# Fitting a minibinder to an Aspergillus ricin B lectin domain

The binder covered a surface of short strands, loops and small helical turns on a ricin B lectin domain-containing protein from Aspergillus. Small nonpolar side chains and exposed backbone lay among polar groups there.

Target sequence: MPIPTDGIYFRLLNYQSRNVLVANKGIGESKLTDFNSDDPHYDNQIFELIPRGDGTFYIQSVYVPSSGTKGRIFSISGAVGISFLNTGADSTRFTFEEGSGYLAGWYRLVTPACNLVLTDKSGYGPWNYTANGEKYDDQYFQFQTNYREVTKSAET

Starting binder, 69 residues: MVMLNERELQKLVRRSVRYILREFGSREYVREFLRRLEGFKRRQGGESYSLDDFVLFVERVVRDFRRRQ

The predicted pose of the binder on its target:
Amino acid sequence: MPIPTDGIYFRLLNYQSRNVLVANKGIGESKLTDFNSDDPHYDNQIFELIPRGDGTFYIQSVYVPSSGTKGRIFSISGAVGISFLNTGADSTRFTFEEGSGYLAGWYRLVTPACNLVLTDKSGYGPWNYTANGEKYDDQYFQFQTNYREVTKSAET
Amino acid sequence: MVMLNERELQKLVRRSVRYILREFGSREYVREFLRRLEGFKRRQGGESYSLDDFVLFVERVVRDFRRRQ
């Protein structure tokens, strides 16, 4: 799957665990859970890429908290590990590194300023790992579009 | 705004220490981080701490340490 730009909403599916990234509404926690296509809102599993102009992106949740005006921005940092922040930071600037072979179309989600990559340690939840270390299958995610309109958009 | 109490902050401080030690390999950098942390805590008022501000604080410290390498 190509990197979804132009305001396309998506989920992030882990290659190994088959869980998706889920934005918790609380502090400091982000959980990867099984894909649930029956959830009519998807707002905790749905994200949009916001380009920053320097080749990096924010991964912004589409859920808008009642006390806010916009979704929070996914962060992988040494300070917190996995979180959603109200503002941009080094830890919210992502690059996407496509795999090869059987991982073509799957991407590592990297915060280069922090030297960290997102992983889902199957059965243990989301984790961050050193980006310049070894590459494992549990670091690869696919952008999974969550709207049925993808087929309709292609027809029009 | 996500706000942290002292217990929550200390969990993140321990994580930050492990991160700094792994990235820089030196307890001297850890000691310097902990010294600067006291200033951060005073600027926050000492009872409740902004998550966003803490992330930004650690990032500034790490940027400074990288320039020294």

All structures and binding effects here were model predictions, and experiments might show something different. Each round began from the best design so far, and its changes were dropped unless noted.

## The contact faces of helices 1 and 3

Round 1 tried Arg15Leu/Arg66Gly. Binder Arg15 had lain along target Gly78 through Gly81, while Arg66 hydrogen-bonded to the backbone of target Ala113. The calculation strongly disfavored the pair and could not place the binder reliably. Removing polar anchors from both helices may have been too much.

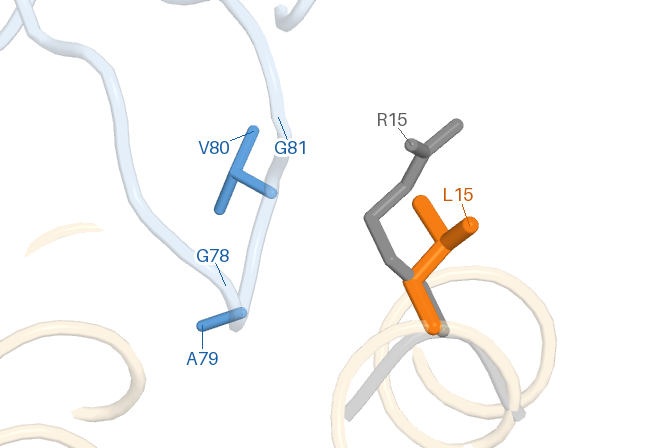
Arg15Leu beside target Gly78 through Gly81, with the old side chain gray, the new one orange and target residues blue. These views use one predicted model apiece and draw its polar contacts as dashes; the text goes by what most predictions agree on, which may be fewer bonds.

In round 2, Val2Asp/Asp52Glu/Glu59Asn altered binder residues touching target Ile27, Leu85 through Thr87, and Ala89 through Ser91, respectively. The variant ranked worse. It docked differently: Asp2 and Glu52 had no lasting contacts, and Asn59 bonded to the backbone of target Ala79 and Val80. Helix 3 had apparently lost its original footing.

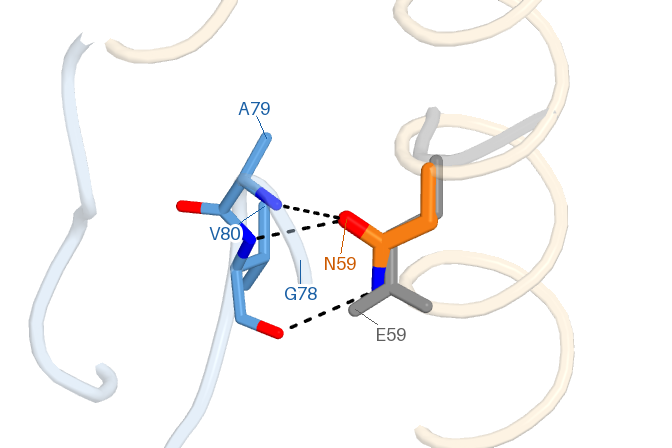
Glu59Asn with target Gly78, Ala79 and Val80.

Round 3 combined Val2Pro/Arg15Lys/Arg63Met, replacing the binder's contacts with target Ile27 and Gly78 through Gly81, plus a salt bridge to target Asp90. It came out far behind in the prediction, without a credible pose. Keeping a positive charge at position 15 was not enough in this combination.

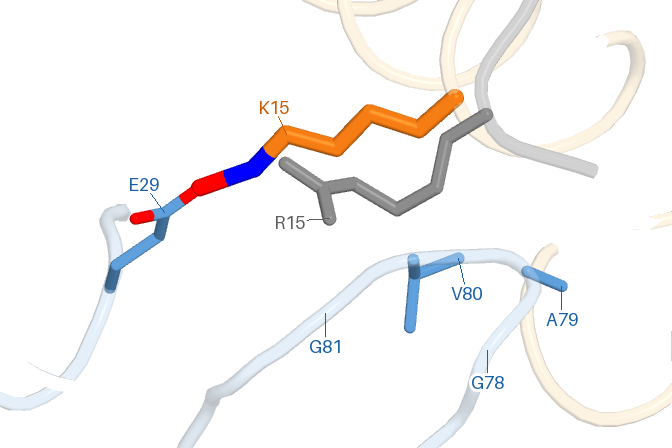
Arg15Lys near target Glu29 and Gly78 through Gly81.

Tyr19Trp/Glu23Ala followed in round 4. Binder Tyr19 had rested on target Gly78 and bonded to the Cys114 backbone, and binder Glu23 had bonded to target Asn115. The pair was predicted to be harmful. Trp19 still covered Gly78, but both hydrogen bonds vanished, suggesting that a larger ring could not replace well-placed polar groups.

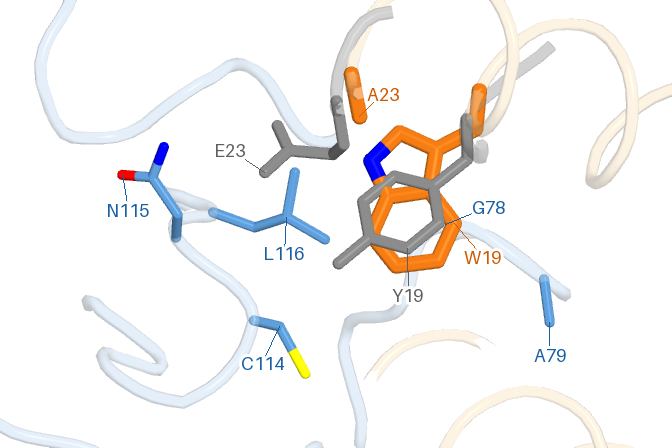
Tyr19Trp/Glu23Ala with target Gly78, Cys114 and Asn115.

Round 5 made Leu12Lys/Asp52Glu. Binder Leu12 had leaned on target Val80, and Asp52 had bonded to the backbone of target Asn86 and Thr87. The calculation strongly favored this pair, and both changes were carried forward. Lys12 kept the Val80 contact while forming a salt bridge with target Glu29. The longer Glu52 kept the backbone bonds and added another hydrogen bond to Asn86. Either addition could have helped.

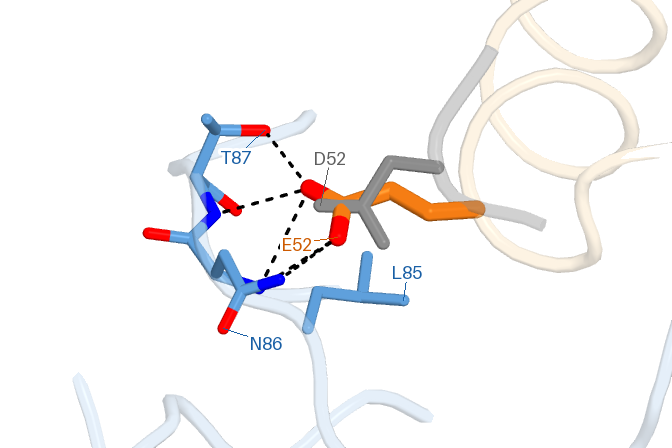
Asp52Glu beside target Leu85, Asn86 and Thr87.

## The N-terminal loop and the target's Leu85 to Ser91 stretch

Round 6 applied Val2Asp/Glu59Asn to that design. Binder Val2 had touched target Ile27, while Glu59 bonded to target Asp90 and Ser91 despite sharing Asp90's negative charge. The result ranked far worse, with no dependable placement. Relieving repulsion apparently did not cover the cost of disturbing those bonds here.

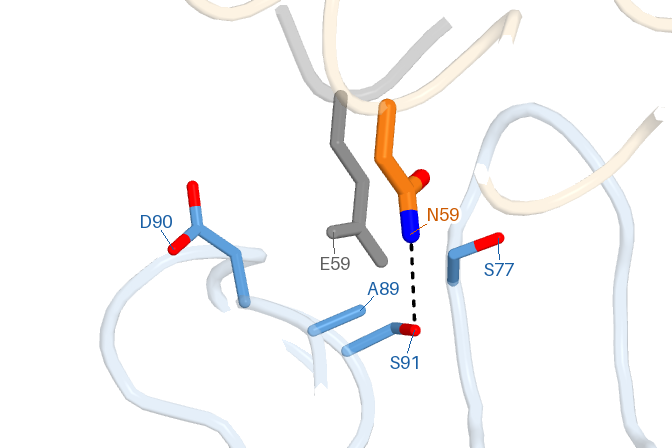
Glu59Asn near target Ala89, Asp90 and Ser91.

Round 7 tested Val2Asp/Ser48Val, changing the contact with target Ile27 and a binder loop residue that had no regular partner. The prediction rated the pair harmless but no better. Asp2 still touched Ile27, and Val48 stayed clear of the target. This pointed to Glu59Asn as the likelier problem in round 6.

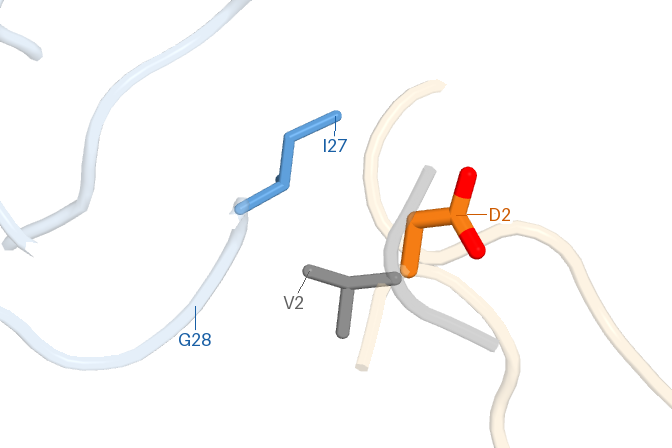
Val2Asp beside target Ile27 and Gly28.

Asn5Ser/Ser16Pro/Glu52Asp made up round 8. Binder Asn5 had no stable contact, Ser16 grazed target Gly78 and Ala79, and Glu52 held target Leu85 through Thr87. The trio was heavily disfavored. Pro16 met Ala79, but the binder shifted, Tyr19 lost its bond to target Cys114, and Asp52 lacked the extra Asn86 bond. Proline may have distorted helix 1, though shortening residue 52 could also have mattered.

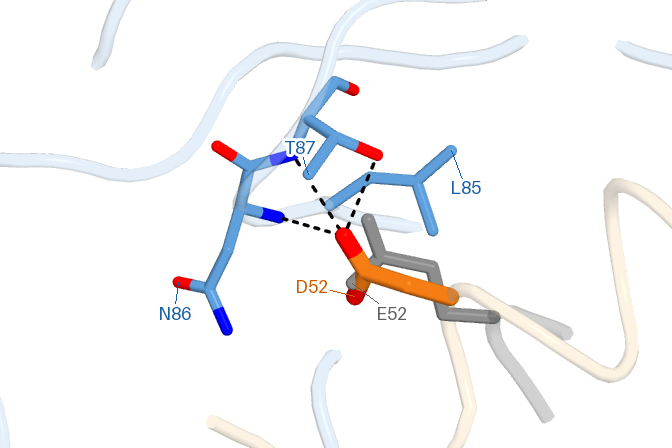
Glu52Asp with target Leu85, Asn86 and Thr87.

## Around target Ala79 and Val80

Round 9 introduced Ser16Ile/Tyr19Gln/Glu23Tyr. Binder Ser16 had brushed target Gly78 and Ala79, Tyr19 had contacted target Gly78, Cys114 and Leu116, and Glu23 had bonded to target Asn115. The design fell far behind, and its pose was uncertain. Added bulk and the loss of Tyr19's ring plausibly spoiled helix 1's fit.

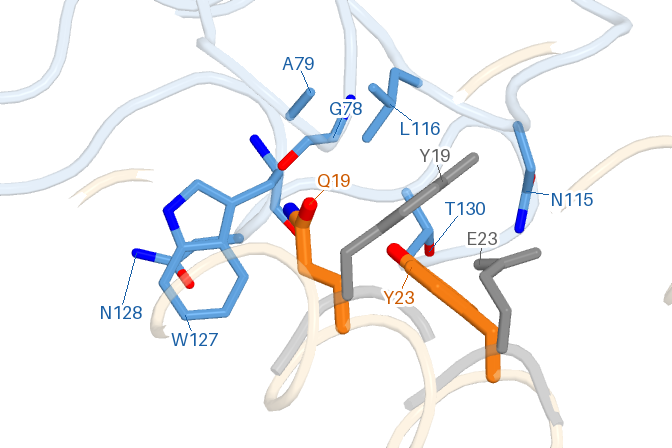
Tyr19Gln/Glu23Tyr near target Gly78, Asn115 and Leu116.

In round 10, Glu23Thr/Val58Met replaced the binder's partners for target Asn115 and Ala79, respectively. This ranked much worse. Met58 reached both Ala79 and Val80 of the target, but Thr23 lost contact, and binder Tyr19 let go of target Cys114 and Leu116. As in round 4, a shorter residue 23 accompanied loss of the Cys114 bond, hinting that Glu23 steadied this end of the helix.

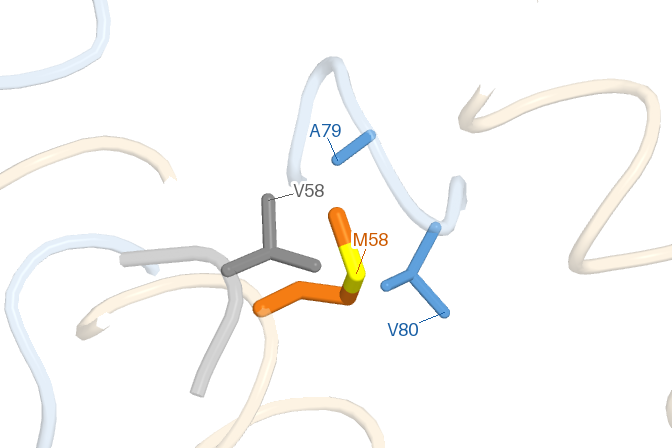
Val58Met against target Ala79 and Val80.

Round 11 paired Lys12Ala/Val55Met. Both original binder residues had touched target Val80, and Lys12 had also bridged to target Glu29. The pair was predicted to be very harmful, leaving no trustworthy pose. Alanine could not form that bridge, and methionine may have crowded Val80.

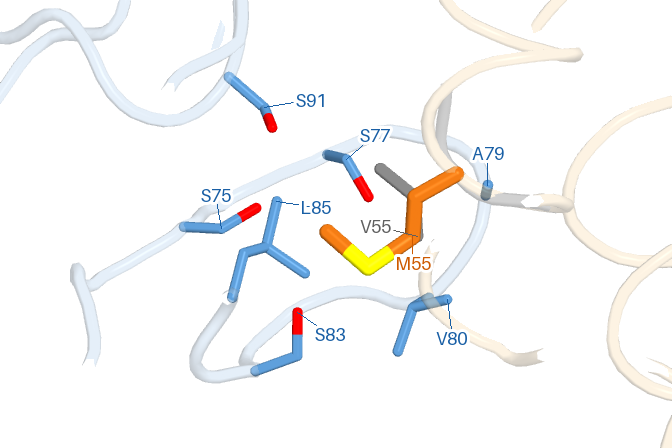
Val55Met near target Val80, Ser83 and Leu85.

## Helix 3 beside target Asp90

Round 12 tried Val2Asp/Glu59Asn/Val62Thr. Binder Val2 had touched target Ile27, Glu59 had bonded to target Asp90 and Ser91, and Val62 had no consistent partner. The variant came out ahead in the prediction, so all three changes were kept. Asp2 left Ile27, while Asn59 touched target Ala89 and bonded to Ser91 without charge repulsion. Binder Arg66 took over the Asp90 salt bridge from Arg63, and the Lys12 bridge to target Glu29 no longer appeared.

Only Val62Thr separated this design from round 6, so it made the difference in that background. The contacts did not explain how, since Thr62 had no steady partner either.

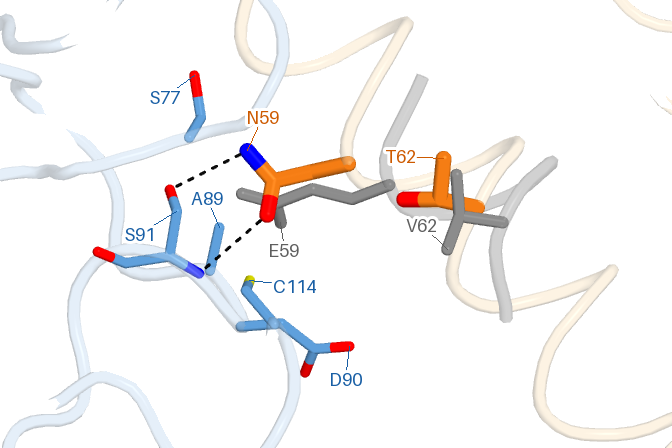
Glu59Asn/Val62Thr near target Ala89, Asp90 and Ser91.

## Helix 1 and the contacts at binder positions 51 and 52

Round 13 brought Lys12Glu/Arg22Asp/Glu52Leu. These binder positions had touched target Val80, bonded to Thr130, and gripped Leu85 and Asn86, respectively. The calculation strongly disfavored the set and found no convincing pose. Glu12 might have repelled target Glu29, and leucine's side chain could not hydrogen-bond to Asn86.

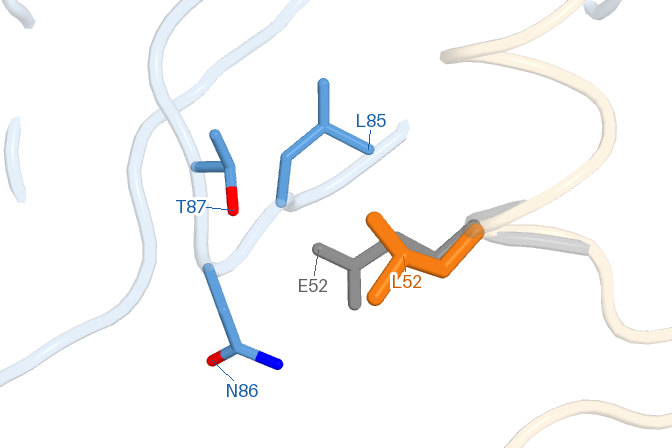
Glu52Leu beside target Leu85, Asn86 and Thr87.

Ser16Leu/Arg22Ser/Glu52Leu, in round 14, changed a glancing contact with target Gly78 and Ala79, along with the bonds to target Thr130 and Asn86. It ranked far worse and could not be docked with confidence. Serine was probably too short for Thr130, though all three changes remained suspects.

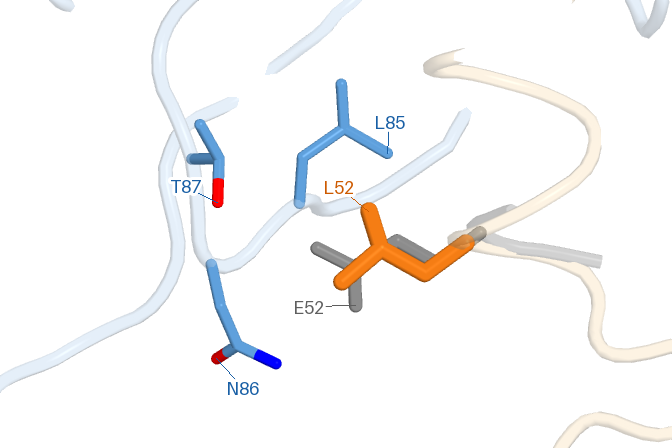
Glu52Leu near target Leu85 through Thr87.

Round 15 used Arg15Val/Glu52Leu. Binder Arg15 had spanned target Ala79, Val80 and Trp127, while Glu52 bonded to target Asn86. The prediction put it well behind, with its placement unresolved. Valine likely lacked the reach, and leucine again removed a polar anchor.

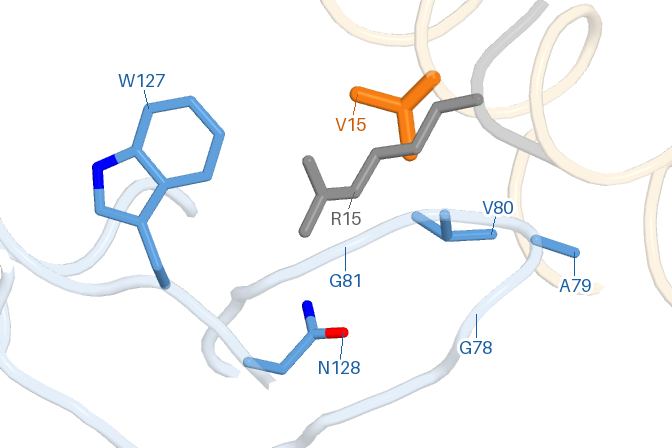
Arg15Val with target Ala79, Val80 and Trp127.

Round 16 tested Arg15Gln/Leu51Met/Arg63Phe. Binder Arg15 had covered target Ala79, Val80 and Trp127, Leu51 had met target Val80, and Arg63 had skimmed target Asp90. These changes were predicted to be very harmful. Met51 and Phe63 kept similar contacts, but Gln15 only grazed target Gly78 and Ala79, and binder Asn59 lost its bond to the target's Ser91 backbone. Losing arginine's broad coverage seemed the likeliest cause.

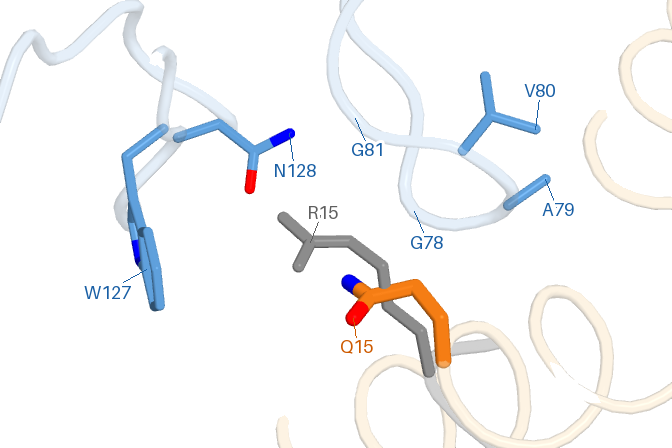
Arg15Gln near target Gly78, Ala79 and Trp127.

In round 17, Lys12Thr/Leu51Phe replaced two binder residues resting on target Val80. The variant ranked much worse, and no reliable complex emerged. Threonine may have been too short, or phenylalanine too bulky, to fit around that valine.

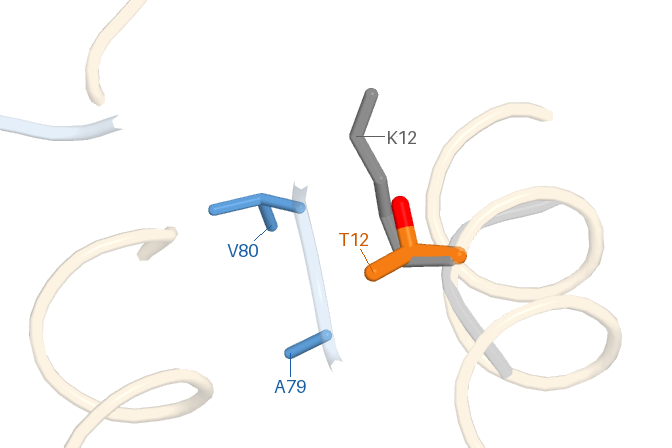
Lys12Thr beside target Ala79 and Val80.

Round 18 tried Arg22Gly/Glu52Gln, at binder positions that had bonded to target Thr130 and Asn86. The calculation heavily disfavored it. Gly22 made no lasting contact, while Gln52 kept the Asn86 backbone bond but traded its other bond for one to target Thr87. Glycine could also have loosened helix 1, so the charge at position 52 was not necessarily responsible.

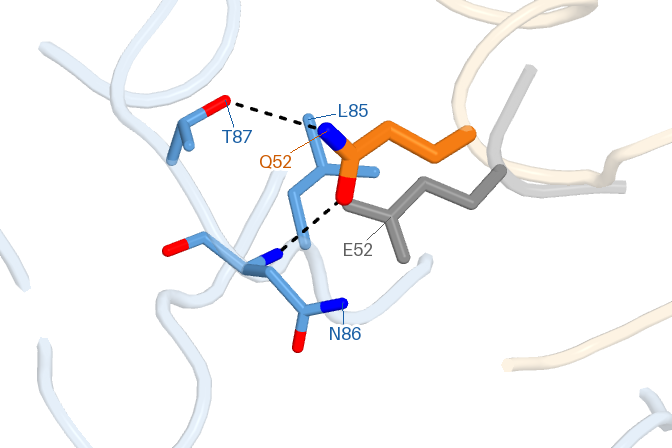
Glu52Gln with target Leu85, Asn86 and Thr87.

## The complete interface

The best design overall came from round 12 and carried Val2Asp/Leu12Lys/Asp52Glu/Glu59Asn/Val62Thr. It ranked far better than the start, with a confidently predicted interface.

Final binder: MDMLNERELQKKVRRSVRYILREFGSREYVREFLRRLEGFKRRQGGESYSLEDFVLFVNRVTRDFRRRQ

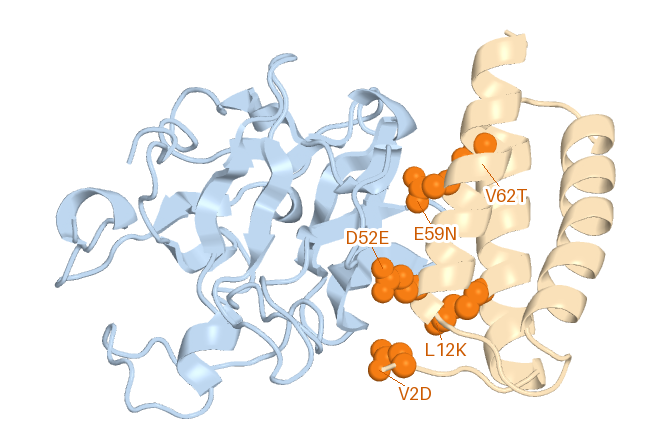
The whole final complex, with the target pale blue, the binder pale orange and side chains differing from the start as orange spheres.

The predictions favored a nonpolar center ringed by polar contacts, although grouped changes left most individual preferences tentative. Binder Leu51, Phe54, Val55 and Val58 enclosed target Ala79 and Val80, helped by the long chains of Lys12 and Arg15, with Arg15 also reaching target Trp127.

At the rim, helix 1 did best with Tyr19's ring and hydroxyl near target Leu116 and Cys114, and with long polar Arg22 and Glu23 reaching target Thr130 and Asn115. On helix 3, the calculations preferred Glu52 at target Asn86 and Arg66 at target Asp90 and Ala113. Neutral Asn59 at target Ser91 was favored only alongside Thr62.

The predictions argued against replacing Arg15, shortening residues 12, 22 or 23, putting proline or bulk at 16, enlarging the central nonpolar residues, and making position 52 hydrophobic.